# Changing a minibinder against a tail fiber assembly protein

The target was a tail fiber assembly protein from Eubacteriales.

Target sequence: MRILDEQGHELQEQEIDYNTGYVEKEKILVARHKAVEGVEEKGHWETVAEYANGGKDVEWVVDVPGVEEKDAWDEYEDILRFKVFSAEELAQAEITALKQKLSDTDYIAIKIAEGVSTWEEYPEMKVQRQAWRDEINRLEATS

Starting binder sequence: QSLEEAIKILKKIKDILIDQVSELIKQKDYTKAAIAARILNRVAQILQALKKKLKKEKNKSNQ

The two are predicted to dock like this:
Amino acid sequence: MRILDEQGHELQEQEIDYNTGYVEKEKILVARHKAVEGVEEKGHWETVAEYANGGKDVEWVVDVPGVEEKDAWDEYEDILRFKVFSAEELAQAEITALKQKLSDTDYIAIKIAEGVSTWEEYPEMKVQRQAWRDEINRLEATS
Amino acid sequence: QSLEEAIKILKKIKDILIDQVSELIKQKDYTKAAIAARILNRVAQILQALKKKLKKEKNKSNQ
């Protein structure tokens, strides 16, 4: 199955960066086939046996072969279309990834709320979590 | 043998992931689509490396 970009250029498998986009199945027009007019078969009957009672066996002999009538039709190819992720798709995915990073580190905030730790024990994580929150706010404002 | 079997399995996984990413985009579940796309990219890279290794092994066995 061929892989085409959004401009119709063929891509090789090694050229595809699935971090930047995705592929989707698509049918593309390859050819349009015109209608075929039908032509009747022409032939005649030949006697192949005769019997004493006057009976005859006959066989149809084709003189001119017929052509079957066909409607016009379109021929399609199944392809994969590589589509770059939209700005909205990328922003929402990044927001969720950042929220997951906050969720994965919320145990620190729980320890501090229970009085068994302080933010002074996690200075780098404190800064990192604020950076993650700031980026979420930026992405949500500009979507 | 073992390499060829791994390539077959990874091709199937790749095809499943391609369909999953496309379906998740249609559902507007961009978070899961991005996760699946990252996994798909890693699988595609591994598959390409294994195919190159298989080609080298076949060339050596023909000597």

All structures here were computed, and the effect of each change was inferred from those predictions rather than measured.

## Round 1: Ser22Glu

The change was Ser22Glu in the binder's first helix, and the predicted hold on the target became far looser. Ser22 had only grazed the target's Tyr22, Val23 and Glu24, and with glutamate the binder could not be placed reliably. A negative charge beside target Glu24 may have been unwelcome in this sequence, but there were no dependable contacts to check that against. The starting design remained the reference.

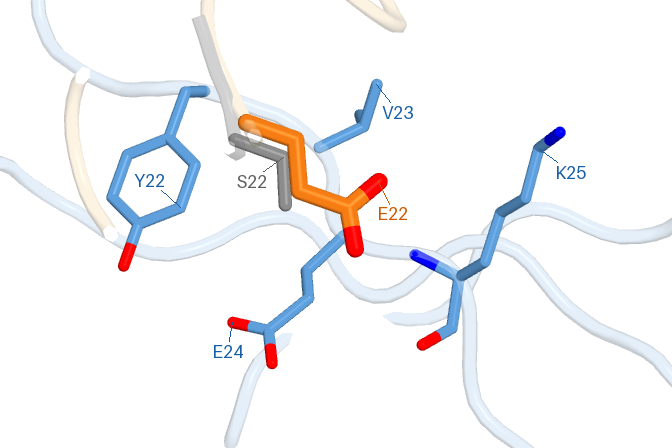
Binder Ser22Glu beside target Tyr22, Val23, Glu24 and Lys25, with the old side chain in gray, the new one in orange and target residues in blue. Only one of the repeated predictions is pictured each time, with dashes for its possible hydrogen bonds; some don't hold up in repeat predictions, and the text doesn't count them.

## Round 2: Tyr30Lys, Ala37Phe, Asn41Gln

With Tyr30Lys, Ala37Phe and Asn41Gln in the binder's second helix, predicted association was strongly disfavored relative to the reference. Tyr30 had rested against target Glu89 and Gln92, and Ala37 against target Phe85. Asn41 had hydrogen-bonded to the backbone of target Tyr18 while touching that residue and Asn19. No trustworthy arrangement emerged for the variant. Losing one ring, crowding Phe85 with another or lengthening the hydrogen-bonding side chain could each have contributed.

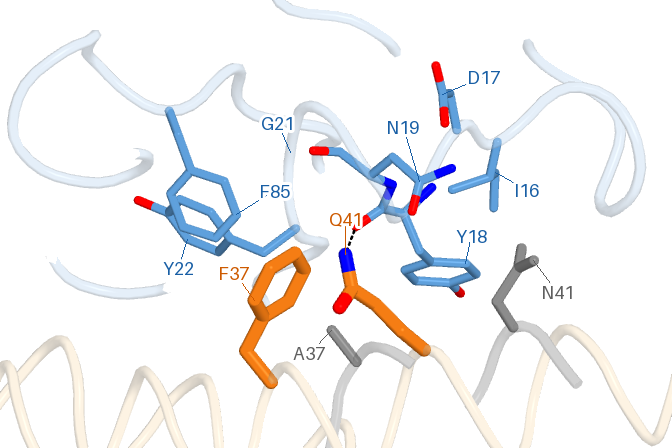
Binder Ala37Phe and Asn41Gln near target Ile16, Asp17, Tyr18, Asn19, Gly21, Tyr22 and Phe85.

## Round 3: Gln20Met

The Gln20Met variant was predicted to bind about as strongly as the reference. Neither side chain at this first-helix position made lasting contact with the target, so the greasier methionine presumably had nothing to bury itself against. The change was not kept.

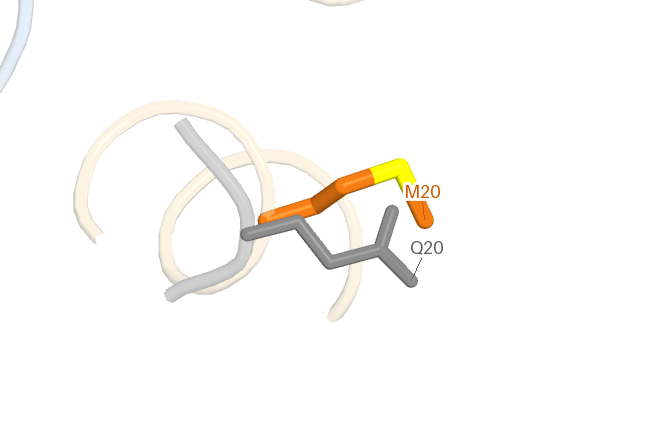
Binder Gln20Met, with no target residue close enough to be drawn.

## Round 4: Lys26Glu, Arg38Asp, Leu40Asn

Lys26Glu, Arg38Asp and Leu40Asn together made the modelled hold far looser. Binder Lys26 had formed a salt bridge with target Glu24, Arg38 had brushed target Asn19, and Leu40 had leaned on target Tyr18. The variant's placement was too uncertain to interpret. Reversing a paired charge and putting a polar amide against an aromatic ring were both plausible costs, though neither was tested alone.

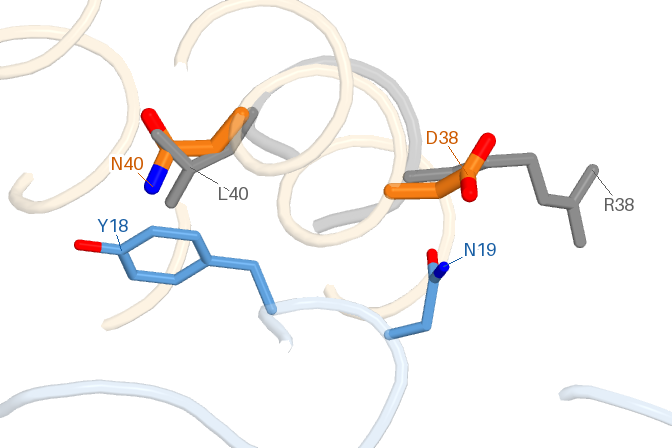
Binder Leu40Asn and Arg38Asp near target Tyr18 and Asn19, with the variant laid onto the earlier design's pose.

## Round 5: Ser22Leu, Tyr30Arg, Leu40Tyr

For the binder carrying Ser22Leu, Tyr30Arg and Leu40Tyr, computed association was heavily disfavored. It settled in a different place, where Leu22 met target Ala109, Tyr40 met Ile110 and Arg30 just reached Ala113. These positions had previously faced the target's Tyr22 to Glu24 stretch, Tyr18, and Glu89 with Gln92, respectively. The move suggested that the original fit had been undermined, without showing which change was responsible.

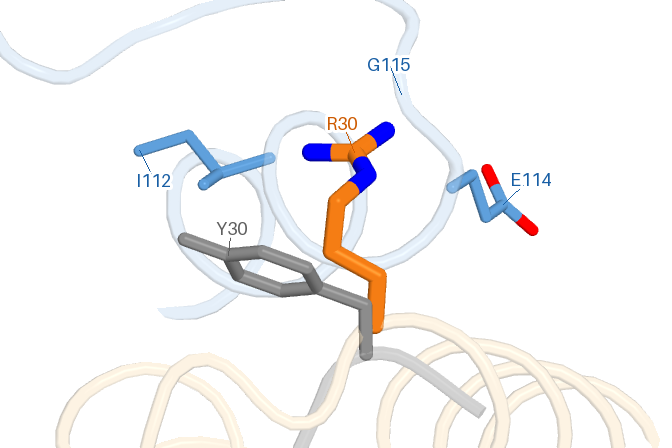
Binder Tyr30Arg near target Ile112, Glu114 and Gly115, with the old binder laid onto the new pose.

## Round 6: Ser22Glu, Thr31Leu, Ala44His

The Ser22Glu, Thr31Leu and Ala44His variant was predicted to bind more strongly, and it became the reference. In the second helix, Leu31 gave up threonine's hydrogen bond to target Thr96 but covered both Thr96 and Ala97. His44 kept alanine's contact with target Tyr18 and also reached Glu13, hydrogen-bonding to its backbone. Binder Lys14 gained contact with Tyr18, while binder Asp19 lost its salt bridge to target Lys25.

Glu22 lay against the like-charged target Glu24. Since that change had fared so badly alone, the gain probably came from Leu31, His44 or both, which may have anchored the binder well enough to tolerate it.

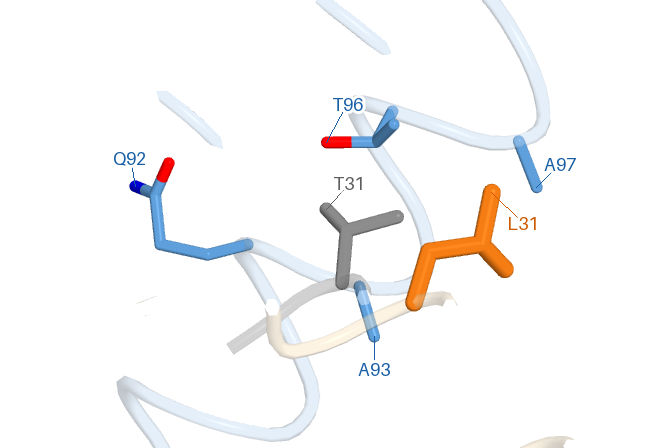
Binder Thr31Leu near target Gln92, Ala93, Thr96 and Ala97.

## Round 7: Ile25Met

The change was Ile25Met in the first helix, and the predicted hold tightened. Methionine kept isoleucine's contacts with target Tyr22 and Phe85 and extended to Glu89. Its longer, unbranched chain probably fitted around the rings more easily. Binder Asp19 also recovered its salt bridge to target Lys25, and binder Glu22 gained a hydrogen bond to that lysine's backbone. Met25 joined the reference.

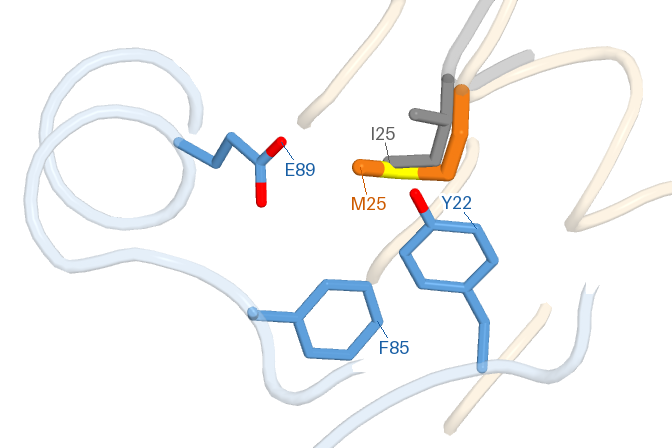
Binder Ile25Met near target Tyr22, Phe85 and Glu89.

## Round 8: Lys14Gln, Leu31Tyr, Arg38Phe

With Lys14Gln, Leu31Tyr and Arg38Phe, predicted association was on par with the reference. Binder Gln14 replaced the salt bridge to target Glu13 with a hydrogen bond and lost contact with Tyr18. Tyr31 covered target Thr96 and Ala97 as leucine had, and Phe38, like arginine, only skimmed target Asn19. The new rings apparently found little extra surface to use, and none of the changes was kept.

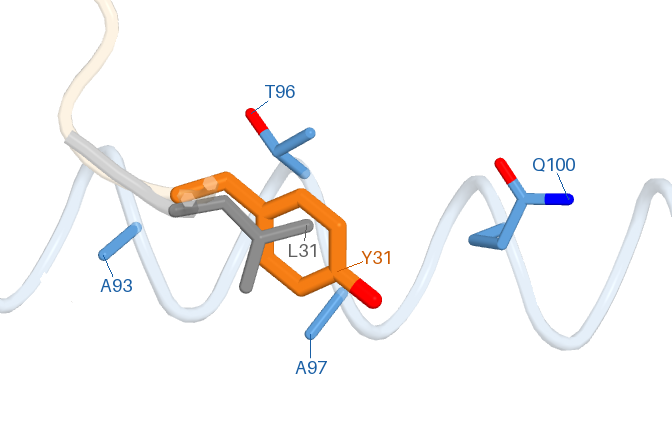
Binder Leu31Tyr near target Ala93, Thr96, Ala97 and Gln100.

## Round 9: Lys14Gly, Tyr30Gln, Leu40Lys

The Lys14Gly, Tyr30Gln and Leu40Lys variant was expected to bind much less strongly. It had no well-defined position on the target. In the reference, binder Lys14 had engaged target Glu13 and Tyr18, Tyr30 had spanned Glu89, Gln92 and Ala93, and Leu40 had sat against Tyr18. Glycine tends to destabilize helices, and the other changes made nonpolar contact surfaces more polar, so several explanations were possible.

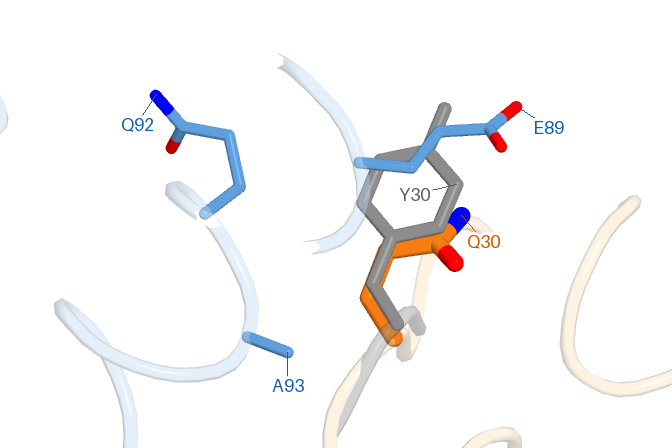
Binder Tyr30Gln near target Glu89, Gln92 and Ala93, with the variant laid onto the earlier design's pose.

## Round 10: Gln48Val

Gln48Val left the computed hold neither tighter nor looser. In the reference, this second-helix glutamine only just reached target Glu13 and Gln14, whereas valine nestled against Gln14. A small nonpolar contact with a polar residue at the rim seemed to be worth little, and Gln48 stayed.

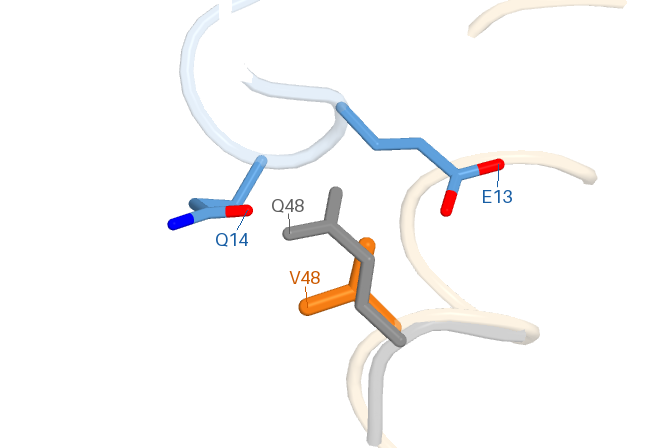
Binder Gln48Val near target Glu13 and Gln14.

## Round 11: Glu22Trp, Arg38Asn, His44Trp

For the binder carrying Glu22Trp, Arg38Asn and His44Trp, predicted association was sharply disfavored. Trp22 lay against target Glu24 and Lys25, and Trp44 against Glu13 and Tyr18, but neither retained its predecessor's hydrogen bond to the target backbone. Asn38 still only brushed target Asn19.

The binder also shifted, breaking its Lys14 contact and Asn41 hydrogen bond with target Tyr18, along with its Asp19 salt bridge to target Lys25. One or both bulky tryptophans may have pushed it out of register.

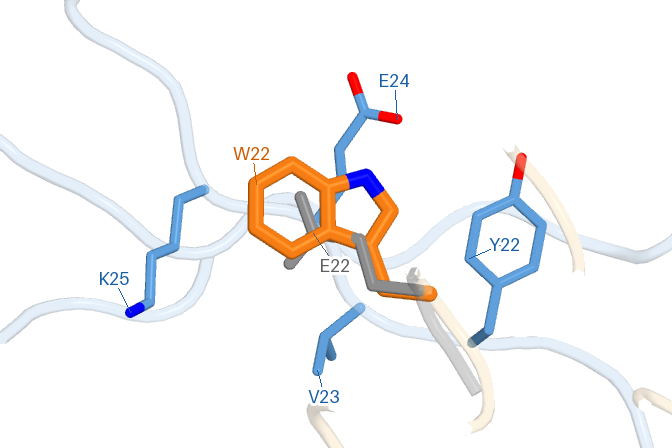
Binder Glu22Trp near target Tyr22, Val23, Glu24 and Lys25.

## Round 12: Tyr30Met, Arg38Leu, Asn41Gln

The Tyr30Met, Arg38Leu and Asn41Gln variant was predicted to bind less strongly. Met30 touched the same target residues as tyrosine, and Leu38 remained marginal beside target Asn19. Gln41 preserved the hydrogen bond to the backbone of target Tyr18 and added contact with Asp17, while binder His44 gained a hydrogen bond to the backbone of target Ile16. These contacts did not explain the decline, and the reference stood.

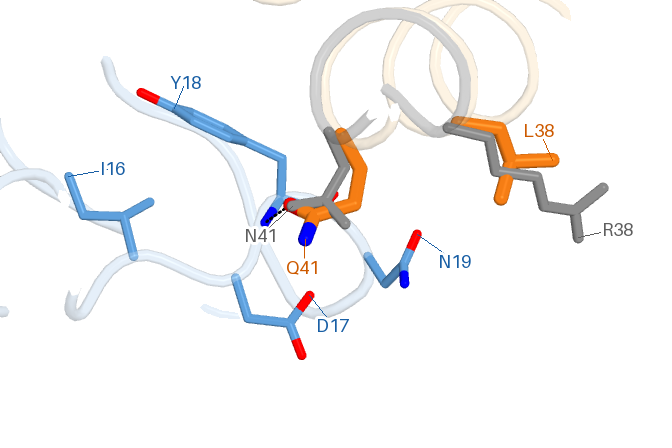
Binder Asn41Gln and Arg38Leu near target Ile16, Asp17, Tyr18 and Asn19.

## Round 13: Val21Ile, Met25Phe, Leu31Gln

Val21Ile, Met25Phe and Leu31Gln made the predicted hold much looser. The binder's position became uncertain. Its Val21 and Met25 had both pressed against target Tyr22, with Met25 also reaching Phe85 and Glu89, so enlarging both may have overfilled that space. Polar Gln31 may also have been a poor substitute for leucine over target Thr96 and Ala97.

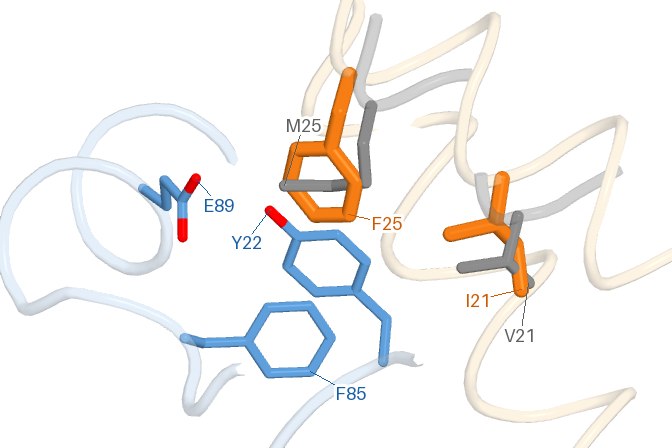
Binder Met25Phe and Val21Ile near target Tyr22, Phe85 and Glu89.

## Round 14: Glu22Ala, Ala34Ile, Arg42Ile

With Glu22Ala, Ala34Ile and Arg42Ile, modelled association was favored over the reference, and all three changes were carried forward. Ala22 lost the hydrogen bond to the backbone of target Lys25 but removed the like charge beside Glu24, leaving only glancing contact with target Tyr22 and Val23. In the second helix, Ile34 reached target Phe85 and Leu90, where alanine had made no consistent contact. Binder Leu31 added target Ala93, and position 42 stayed out of the interface.

Relief of repulsion and new hydrophobic burial were both reasonable explanations, but their shares could not be separated.

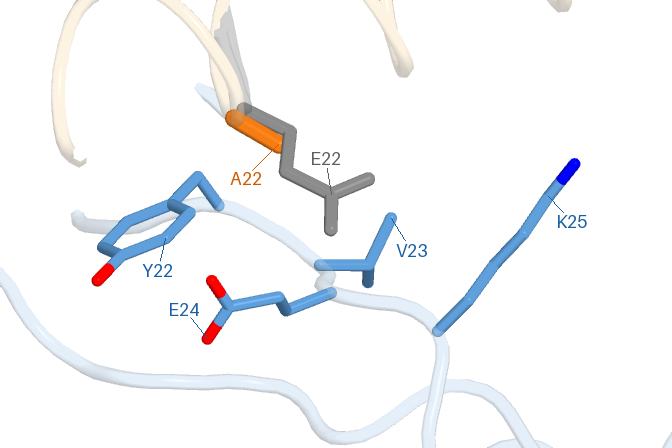
Binder Glu22Ala near target Tyr22, Val23, Glu24 and Lys25.

## Round 15: Tyr30Arg

The Tyr30Arg variant was expected to bind less strongly. Tyrosine had covered target Glu89, Gln92 and Ala93, whereas arginine touched only Glu89 and formed no salt bridge with it. Binder Asp19 also lost its pairing with target Lys25. This stretch of target helix seemed to prefer a broad ring to an opposite charge, so Tyr30 stayed.

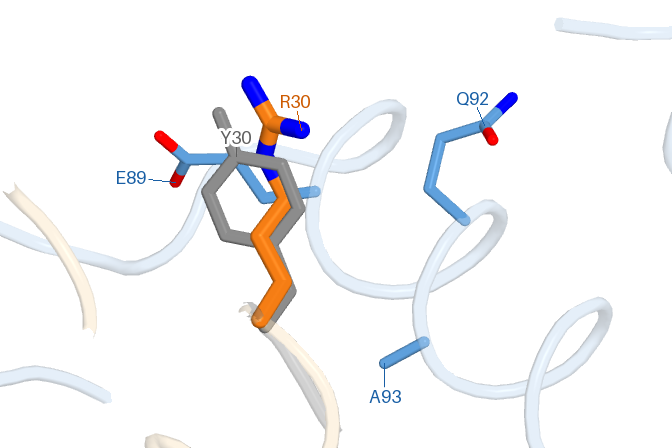
Binder Tyr30Arg near target Glu89, Gln92 and Ala93.

## Round 16: Lys11Ser, Lys12Glu, Lys14Asp

Lys11Ser, Lys12Glu and Lys14Asp in the first helix left the predicted hold about the same. Positions 11 and 12 had no persistent target contacts before or after. Asp14 lost both the salt bridge to target Glu13 and the contact with Tyr18, while binder Gln48 came to rest against Glu13. As in round 8, that salt bridge appeared dispensable. The reference was unchanged.

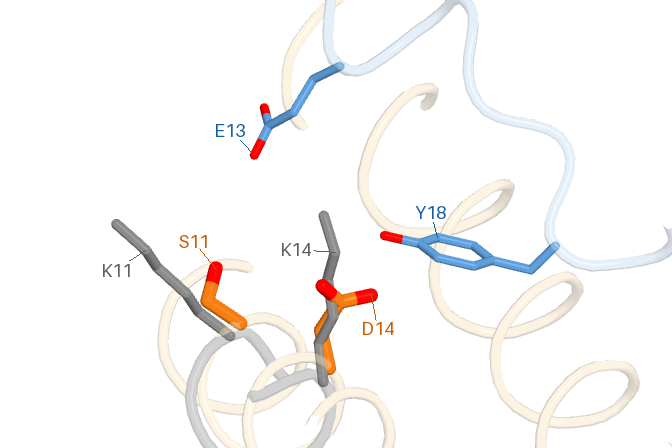
Binder Lys14Asp and Lys11Ser near target Glu13 and Tyr18.

## Round 17: Arg38Ala

For the binder carrying Arg38Ala, computed association was on par with the reference. Both side chains merely grazed target Asn19, suggesting that arginine had contributed little, and the change was not kept. In hindsight, the earlier losses involving position 38 more likely came from the accompanying changes.

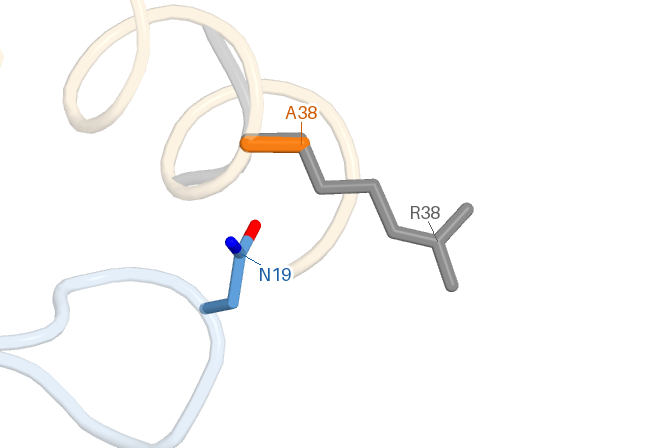
Binder Arg38Ala near target Asn19.

## The final design and what the target favored

The best design came from round 14. It carried Ser22Ala, Ile25Met, Thr31Leu, Ala34Ile, Arg42Ile and Ala44His, had a confidently modelled interface and was predicted to bind far better than the start.

Final binder sequence: QSLEEAIKILKKIKDILIDQVAELMKQKDYLKAIIAARILNIVHQILQALKKKLKKEKNKSNQ

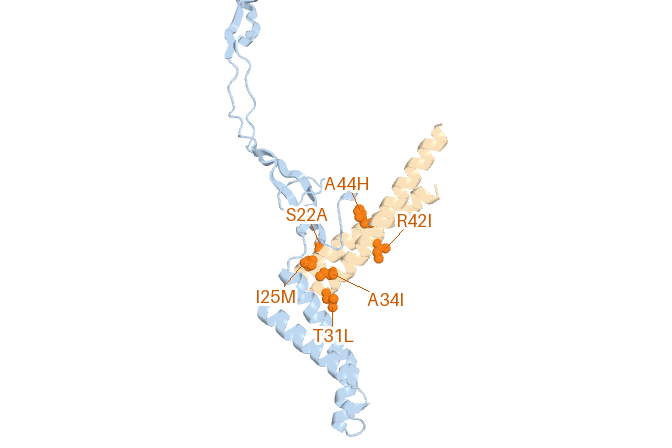
The whole final complex, with the target in pale blue, the binder in pale orange and side chains that differ from the start as orange spheres.

The predictions favored a nonpolar core around target Tyr22, Val23, Phe85 and Leu90, supplied by binder Ile18, Val21, Met25, Ile34 and Ala37. Flexible Met25 was the only gain traced to a single change. Along the target helix from Glu89 to Ala97, they favored an aromatic ring at binder position 30 and a sizable hydrophobic residue at 31.

Around target Glu13 and Tyr18, the favored arrangement combined hydrophobic Leu40 with Asn41 and His44, both hydrogen-bonding to the target backbone. Position 22 was small and neutral in the best design, and binder Asp19 paired with target Lys25. Binder positions 11, 12, 20, 38 and 48 seemed to matter little, as did the charge at 14.

The predictions argued against replacing binder Tyr30, and against glutamate at 22 without other supporting changes. Polar residues at 40 and bulky rings at 22, 25, 37 or 44 also looked risky, although that evidence came only from combined changes.